A helical methionine lay among the aromatic side chains that a 121-residue nanobody presented to its target, a DUF1330 domain-containing protein. Around it, the site combined nonpolar strand residues with several acidic and basic groups. Every structure and binding outcome described here was a computed prediction, not a measurement.

Target sequence: MSAYVISEVRIRDESLAGQYMKLAAASIEKHGGRYVVRGAEPVVAEGDWDDDRRVVVVEFPDMKHLEDWYASSDYVEALKLRKDAVDRRLLFVHGVAPSNSER

Starting nanobody, numbered sequentially rather than by an antibody scheme: QVQLVESGGGLVQPGGSLRLSCAASGFDFEFFNMYWVRQPPGKGLEWVSGIFALSDRTIYADSVEGRFTIIRDNDKKMVYLQMTSLKTEDTAVYYCAKGFFFGRYGEFDYEGQGTQVTVSS

Here is the predicted structure of the unmutated complex.
Amino acid sequence: MSAYVISEVRIRDESLAGQYMKLAAASIEKHGGRYVVRGAEPVVAEGDWDDDRRVVVVEFPDMKHLEDWYASSDYVEALKLRKDAVDRRLLFVHGVAPSNSER
Amino acid sequence: QVQLVESGGGLVQPGGSLRLSCAASGFDFEFFNMYWVRQPPGKGLEWVSGIFALSDRTIYADSVEGRFTIIRDNDKKMVYLQMTSLKTEDTAVYYCAKGFFFGRYGEFDYEGQGTQVTVSS
Repeated sequence: MSAYVISEVRIRDESLAGQYMKLAAASIEKHGGRYVVRGAEPVVAEGDWDDDRRVVVVEFPDMKHLEDWYASSDYVEALKLRKDAVDRRLLFVHGVAPSNSER
Repeated sequence: QVQLVESGGGLVQPGGSLRLSCAASGFDFEFFNMYWVRQPPGKGLEWVSGIFALSDRTIYADSVEGRFTIIRDNDKKMVYLQMTSLKTEDTAVYYCAKGFFFGRYGEFDYEGQGTQVTVSS
């Protein structure tokens, strides 16, 4: 069952953000992740939205792959830059799959 | 230092084709929207085409849609404009332009020196 990383990101420092994003992208690919949305400016249909935030969505094969990626040395290397590079809200969520409805 | 170097312009007959190239340096190319704009003789700049950072999405001015194709190569840090079915109205200096990091579509802060395209019988 697929799992998703959802990030609402604001750039703090462009140079560090570029470095972070390169390391993050490499770690995601290595651990079986796939970008579904990569820095898109959202179209706000309803509600309030911060003008300078962008959306990133990454799909992993399951929550275990996602959690292993997040804890990996590859991603931890990227995290050294993240605090100064971007502000973000980061969510991990389960996808919808037929197996969730079968208990 | 940001540098955009356009090339590939020239003289071509109506109905002809050209491919413009833009070599980019001095910035982290893959994270910037890129554009082609042009300046026809005696007129101001007009937008031609754009290509989004980090996605395959492209957008074209109505006057060129179906005839021009914008392409980017992040590995080579290149932007191209494949032009076909050229018309005399396409005569202009063509500029490659760099957007802002995660900037809004249509906004740019730097353009190159340009390359001349002349479409004439």

That methionine, target Met21, initially touched binder Phe31, Phe101 and Phe102. Binder Leu54 rested against target Arg38, while binder Asp28 and Arg104 formed salt bridges with target Lys22 and Asp51, respectively.

## Round 1: position 52

The variant changing phenylalanine 52 to glutamate was predicted to bind about as well as the start. The phenylalanine had no stable target contact to lose, and the glutamate sat near the like charge of target Glu41 without evident cost. The starting design was retained.

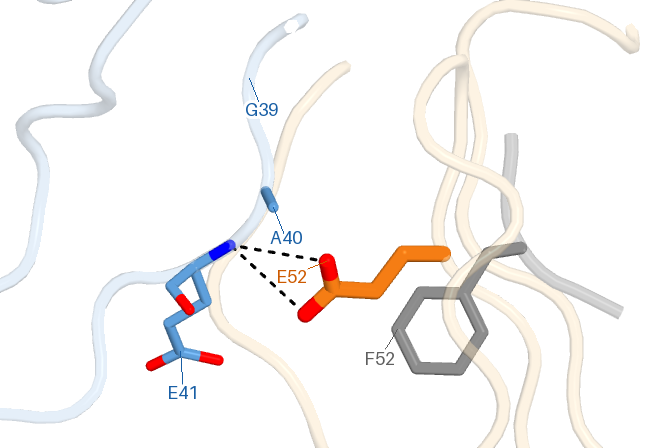
Phenylalanine 52 (gray) to glutamate (orange), with target Gly39, Ala40 and Glu41 in blue. The close-ups each come from a single predicted structure, whose polar contacts are dashed; the text goes by what most predictions agree on, which may be fewer bonds.

## Round 2: position 104

Mutating arginine 104 to leucine seemed to hurt predicted binding. Leucine could not reproduce the salt bridge to Asp51 in a target loop, a plausible cause, although the variant could not be placed reliably.

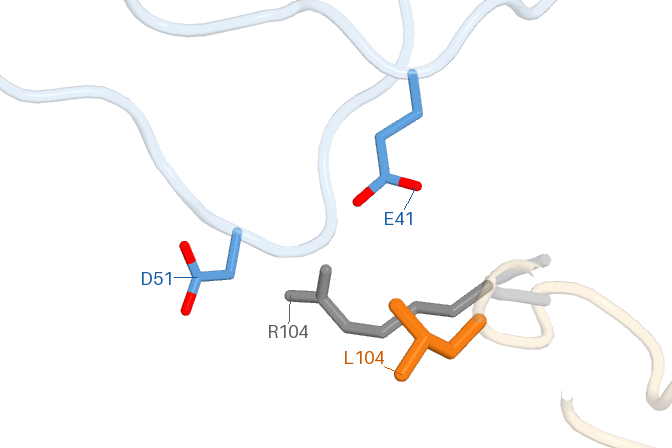
Arginine 104 to leucine, overlaid on the earlier pose, with target Glu41 and Asp51.

## Round 3: position 31

Compared with the best design so far, changing phenylalanine 31 to asparagine brought a loss of predicted affinity. The ring had covered Gly18, Met21 and Lys22 on the target helix. The new arrangement was uncertain, but a small polar amide presumably covered that surface poorly.

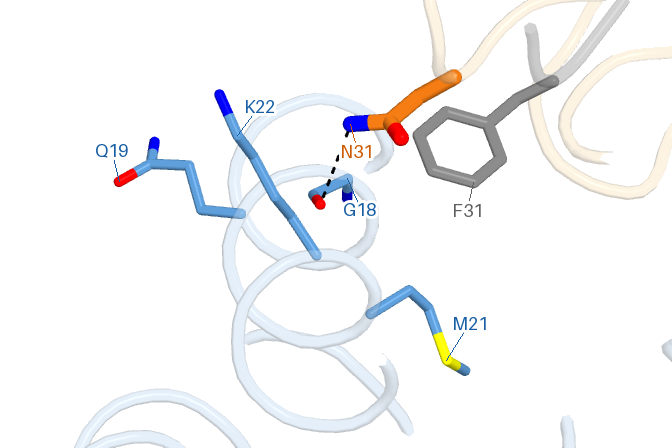
Phenylalanine 31 to asparagine, with target Gly18, Gln19, Met21 and Lys22.

## Round 4: position 104

What arginine 104 to isoleucine produced was weaker modelled binding. No dependable geometry emerged. Two differently branched nonpolar residues had now fallen short, suggesting that the missing ingredient was a positive charge able to reach target Asp51.

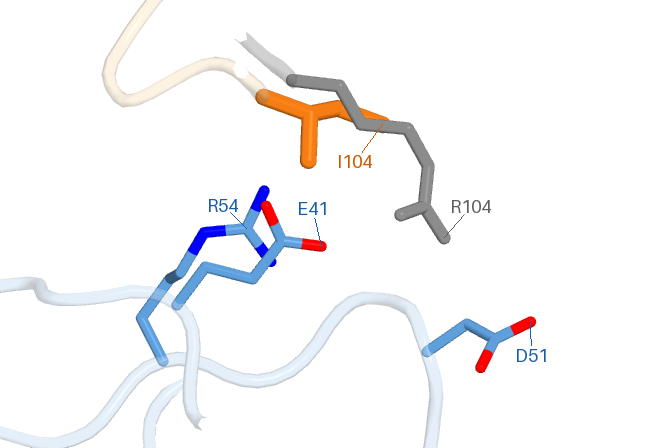
Arginine 104 to isoleucine, overlaid on the earlier pose, with target Glu41, Asp51 and Arg54.

## Round 5: position 103

With glycine 103 mutated to glutamine, the binder was expected to bind less avidly. Glycine had only grazed target Arg54, and the variant's placement was unresolved, so contacts explained little. The binder loop may have needed glycine's small size or backbone freedom. The start remained the best design so far.

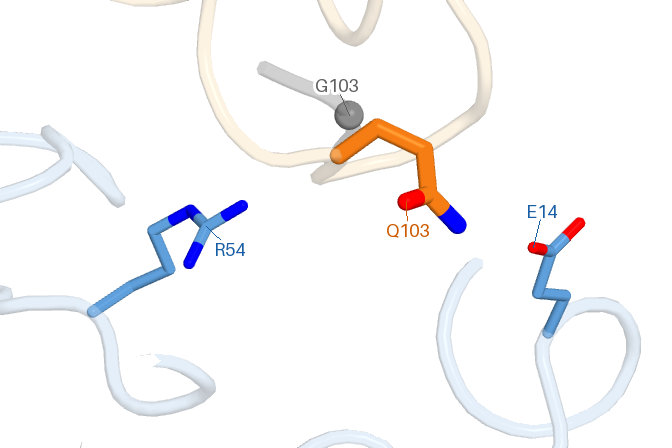
Glycine 103 to glutamine, with target Glu14 and Arg54.

## Round 6: position 101

The variant changing phenylalanine 101 to isoleucine was predicted to bind better. Isoleucine preserved the packing against target Ile11, Glu14, Ala17 and Met21 and added a backbone hydrogen bond to Glu14. Binder Phe32 and Phe100 also came against Glu14, and binder Asp28 against target Gly18, suggesting that the smaller side chain let the loops settle closer. The mutation was carried forward.

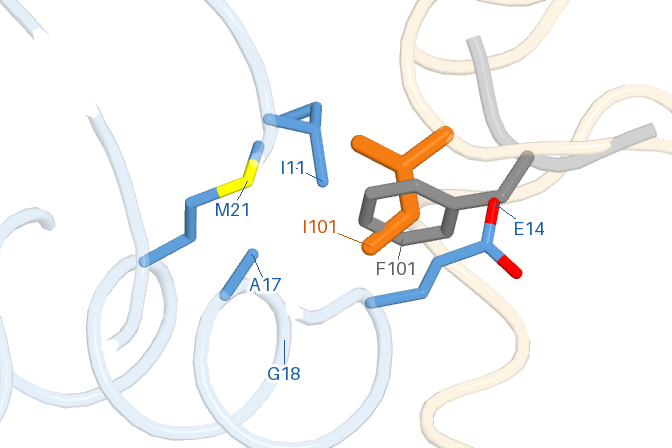
Phenylalanine 101 to isoleucine, with target Ile11, Glu14, Ala17 and Met21.

## Round 7: position 54

Mutating leucine 54 to phenylalanine appeared to help modelled binding. Leucine had touched only target Arg38, whereas the ring also reached Met21, spanning strand and helix. That wider coverage probably outweighed the loss of binder Asp28's contact with target Gly18. Phe54 joined Ile101 in the best design so far.

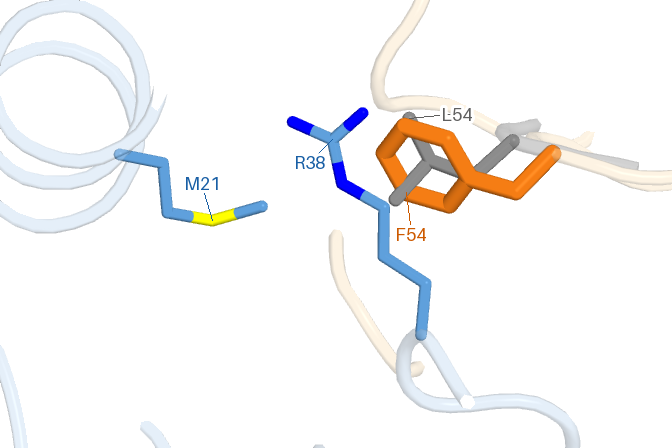
Leucine 54 to phenylalanine, with target Met21 and Arg38.

## Round 8: position 102

Relative to the best design so far, phenylalanine 102 to glycine caused a large loss of predicted affinity. The phenylalanine had nestled among target Val9, Ile11, Met21, Gly39 and Arg54, with a backbone hydrogen bond to Arg54. Removing the ring probably emptied a largely nonpolar pocket, though the resulting complex was poorly defined.

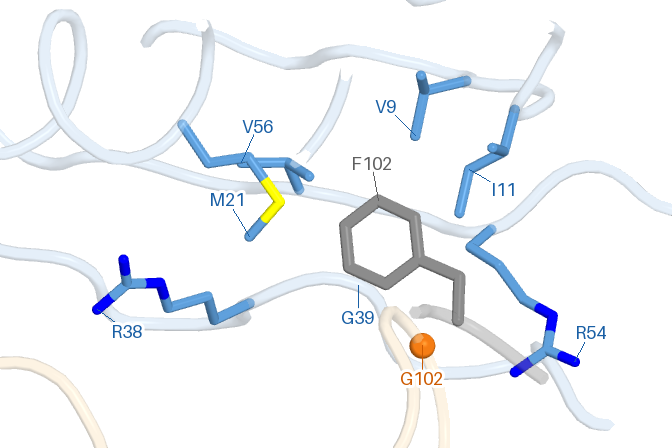
Phenylalanine 102 to glycine, with target Val9, Ile11, Met21, Gly39 and Arg54.

## Round 9: position 31

Phenylalanine 31 to arginine produced far weaker computed binding. No trustworthy arrangement replaced the ring's packing on target Gly18, Met21 and Lys22. As with asparagine, nonpolar coverage was presumably lost, and a positive charge near Lys22 may have added to the penalty.

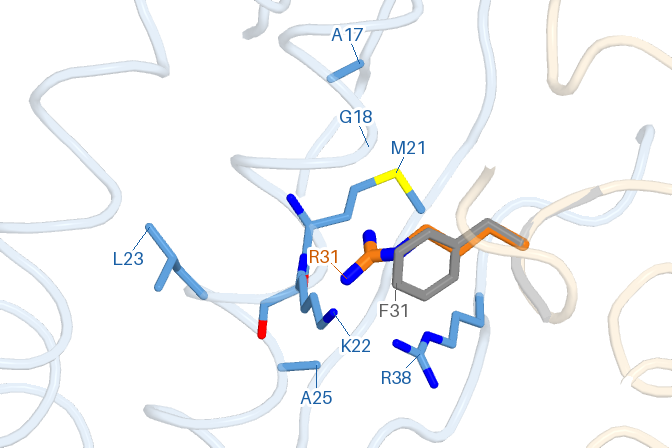
Phenylalanine 31 to arginine, overlaid on the earlier pose, with target Gly18, Met21 and Lys22.

## Round 10: position 100

With phenylalanine 100 mutated to glycine, the binder was predicted to hold the target less avidly. Packing against target Glu14 dwindled to a marginal contact. Lost bulk or a more flexible loop could have been responsible.

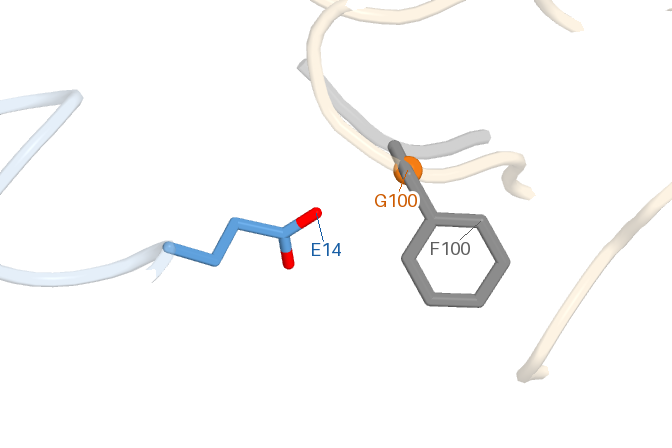
Phenylalanine 100 to glycine, with target Glu14.

## Round 11: position 100

For the variant changing phenylalanine 100 to lysine, modelled binding was essentially no different. Like glycine, lysine scarcely reached target Glu14, so reduced packing alone seemed not to explain the previous round. Having a side chain to restrain the backbone may have mattered more. The binder kept Phe100.

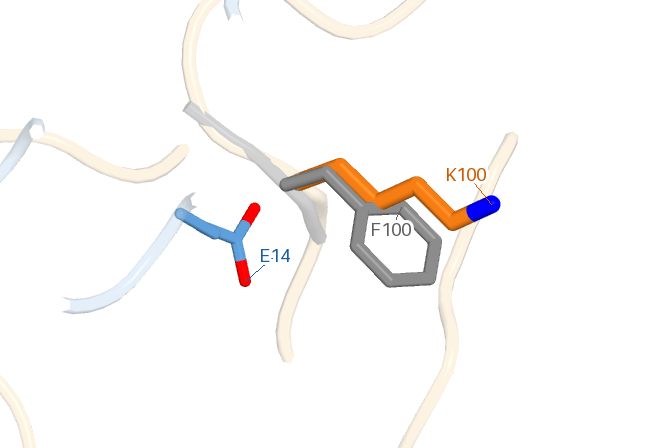
Phenylalanine 100 to lysine, with target Glu14.

## Round 12: position 52

Phenylalanine 52 to glutamate, now in a binder containing Ile101 and Phe54, seemed to help predicted binding. Where phenylalanine had made no lasting contact, glutamate hydrogen-bonded to the backbone of target Glu41, despite their like charges. Binder Asp28 gained packing on target Lys22 and binder Phe102 on target Val56, while binder Lys98 lost a salt bridge to target Glu14.

The mutation was kept. Its neutral result in round 1 suggested that the intervening changes had positioned the carboxylate to reach the target backbone.

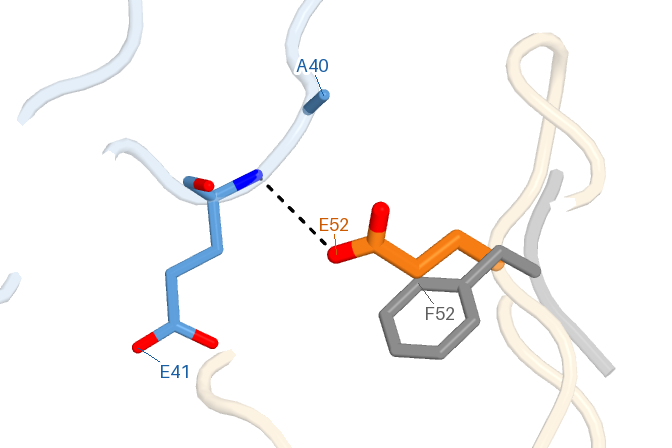
Phenylalanine 52 to glutamate, with target Ala40 and Glu41.

## Round 13: position 98

Against the best design so far, lysine 98 to tyrosine showed a large drop in predicted affinity. Lysine by then only brushed target Glu14, and the variant had no reliable docking, so direct contacts did not account for the effect. Lysine may have supported the binder loop or offset nearby negative charge.

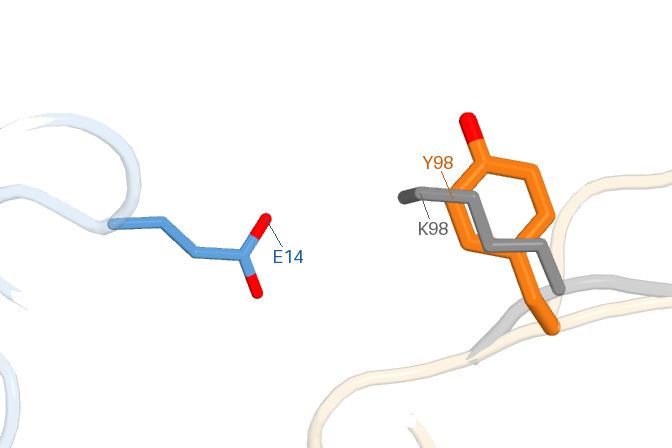
Lysine 98 to tyrosine, overlaid on the earlier pose, with target Glu14.

## Round 14: position 54

What phenylalanine 54 to histidine produced was much weaker modelled binding. Histidine still lay against target Arg38 and added a hydrogen bond to it, but no longer reached Met21. Binder Glu52 lost its bond to the target Glu41 backbone and binder Phe102 its contact with target Val56, although binder Ile101 picked up target Ala17. The new polar bond apparently could not repay these losses.

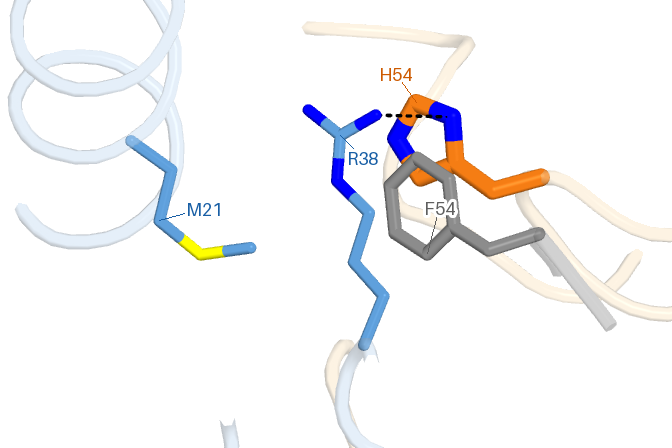
Phenylalanine 54 to histidine, with target Met21 and Arg38.

## Round 15: position 101

With isoleucine 101 returned to phenylalanine, the binder was expected to bind less avidly. The ring touched target Ala17 and Gly18 as well as Ile11, Glu14 and Met21, but the backbone hydrogen bond to Glu14 disappeared. Binder Phe31, Phe32 and Phe54 lost contact with target Gly18, Glu14 and Met21, respectively. The larger residue seemed to gain its contacts at its neighbours' expense.

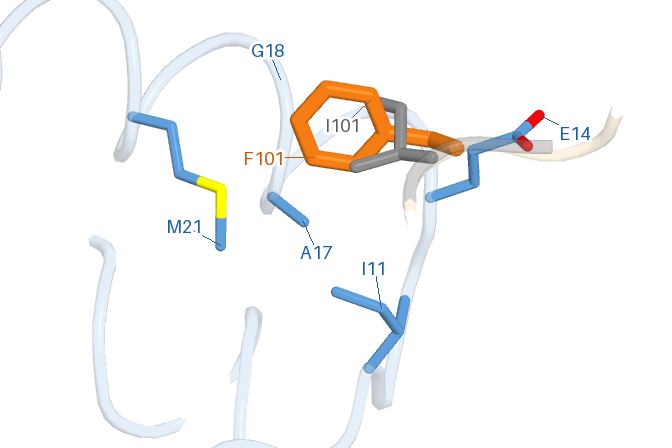
Isoleucine 101 to phenylalanine, with target Ile11, Glu14, Ala17, Gly18 and Met21.

## Round 16: position 98

The variant changing lysine 98 to phenylalanine was predicted to bind far worse. Its orientation was uncertain, and lysine's glancing contact with target Glu14 again offered little explanation. Since both aromatic replacements fared badly, ring bulk or lost charge was a likelier cause than tyrosine's hydroxyl.

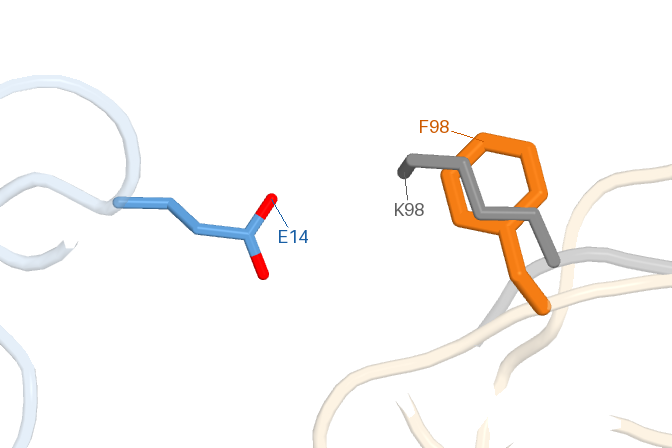
Lysine 98 to phenylalanine, overlaid on the earlier pose, with target Glu14.

## Round 17: position 105

Mutating tyrosine 105 to phenylalanine appeared to help computed binding. Both residues made the same backbone hydrogen bond to target Glu41, leaving the benefit of removing the hydroxyl unexplained by the contacts. The mutation was carried forward.

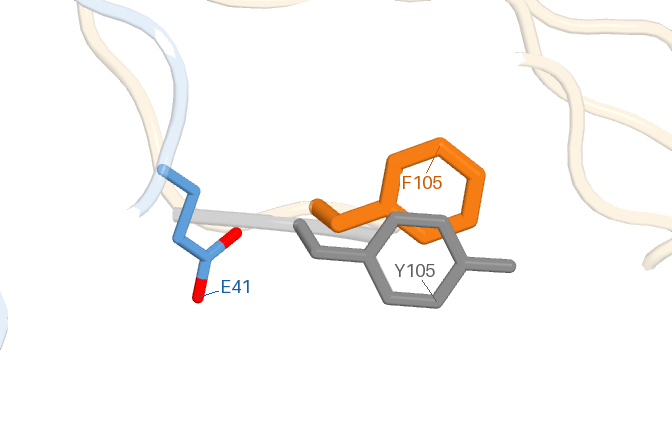
Tyrosine 105 to phenylalanine, with target Glu41.

## Round 18: position 101

Compared with the best design so far, isoleucine 101 to lysine brought a steep loss of predicted affinity. Isoleucine had packed against target Glu14 and Met21, with a backbone hydrogen bond to Glu14. Although lysine might have paired with that glutamate, no convincing complex formed in the model. A charge was probably unwelcome beside the methionine.

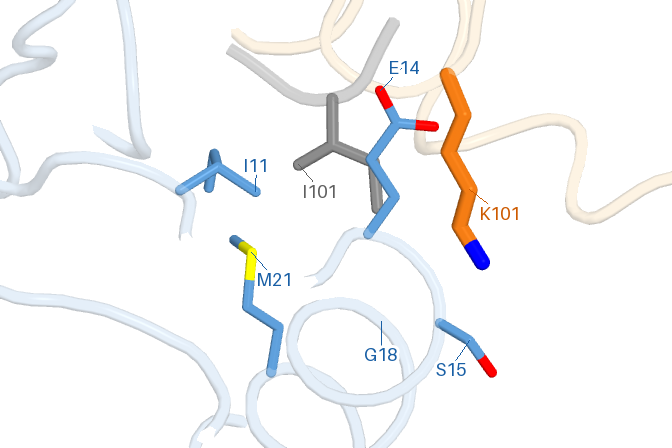
Isoleucine 101 to lysine, with target Ile11, Glu14, Gly18 and Met21.

## Round 19: position 102

Phenylalanine 102 to aspartate produced far weaker predicted binding. The ring had filled the space among target Val9, Ile11, Met21, Gly39, Arg54 and Val56. Aspartate could not be positioned with confidence, but it presumably underfilled the pocket, as glycine had, and would have been costly to bury even near Arg54.

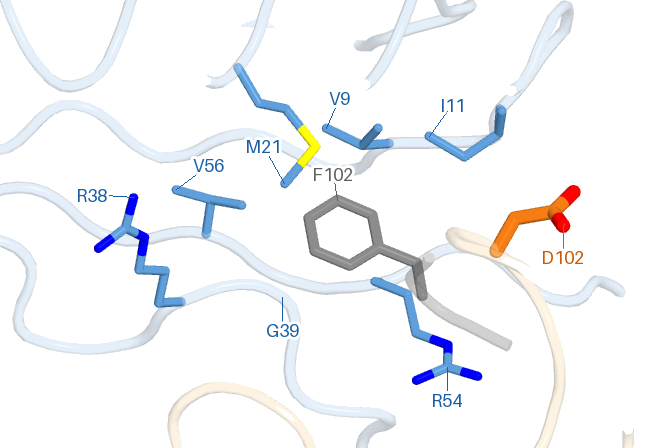
Phenylalanine 102 to aspartate, with target Val9, Ile11, Met21, Arg54 and Val56.

## What the predictions favored

The best design overall came from round 17 and combined phenylalanine 52 to glutamate, leucine 54 to phenylalanine, phenylalanine 101 to isoleucine and tyrosine 105 to phenylalanine. Its predicted binding was far better than that of the start, and its interface was modelled with moderate confidence.

Final sequence: QVQLVESGGGLVQPGGSLRLSCAASGFDFEFFNMYWVRQPPGKGLEWVSGIEAFSDRTIYADSVEGRFTIIRDNDKKMVYLQMTSLKTEDTAVYYCAKGFIFGRFGEFDYEGQGTQVTVSS

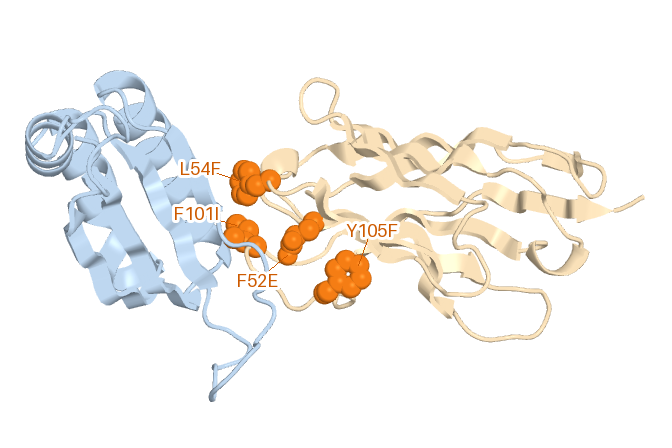
The final complex, with the target pale blue, the binder pale orange and side chains that differ from the start as orange spheres.

The predictions favored a nonpolar cluster around target Met21: binder Phe102 in the pocket between helix and strands, Phe31 along the helix, and Phe54 reaching across to target Arg38. At binder position 101, compact isoleucine suited this cluster better than a ring.

Around that core, they favored binder Arg104 opposite target Asp51 and, once Ile101 and Phe54 were present, Glu52 bonding to the backbone of target Glu41. The salt bridge from binder Asp28 to target Lys22 persisted but was never tested. Binder Lys98, Gly103 and Phe105 were preferred for reasons the contacts left open, and position 100 accepted phenylalanine or lysine.

The binder changes to avoid, by these predictions, were polar or charged residues at 31, 54, 101 and 102, glycine at 100 or 102, glutamine at 103, aromatic rings at 98 and aliphatic residues at 104.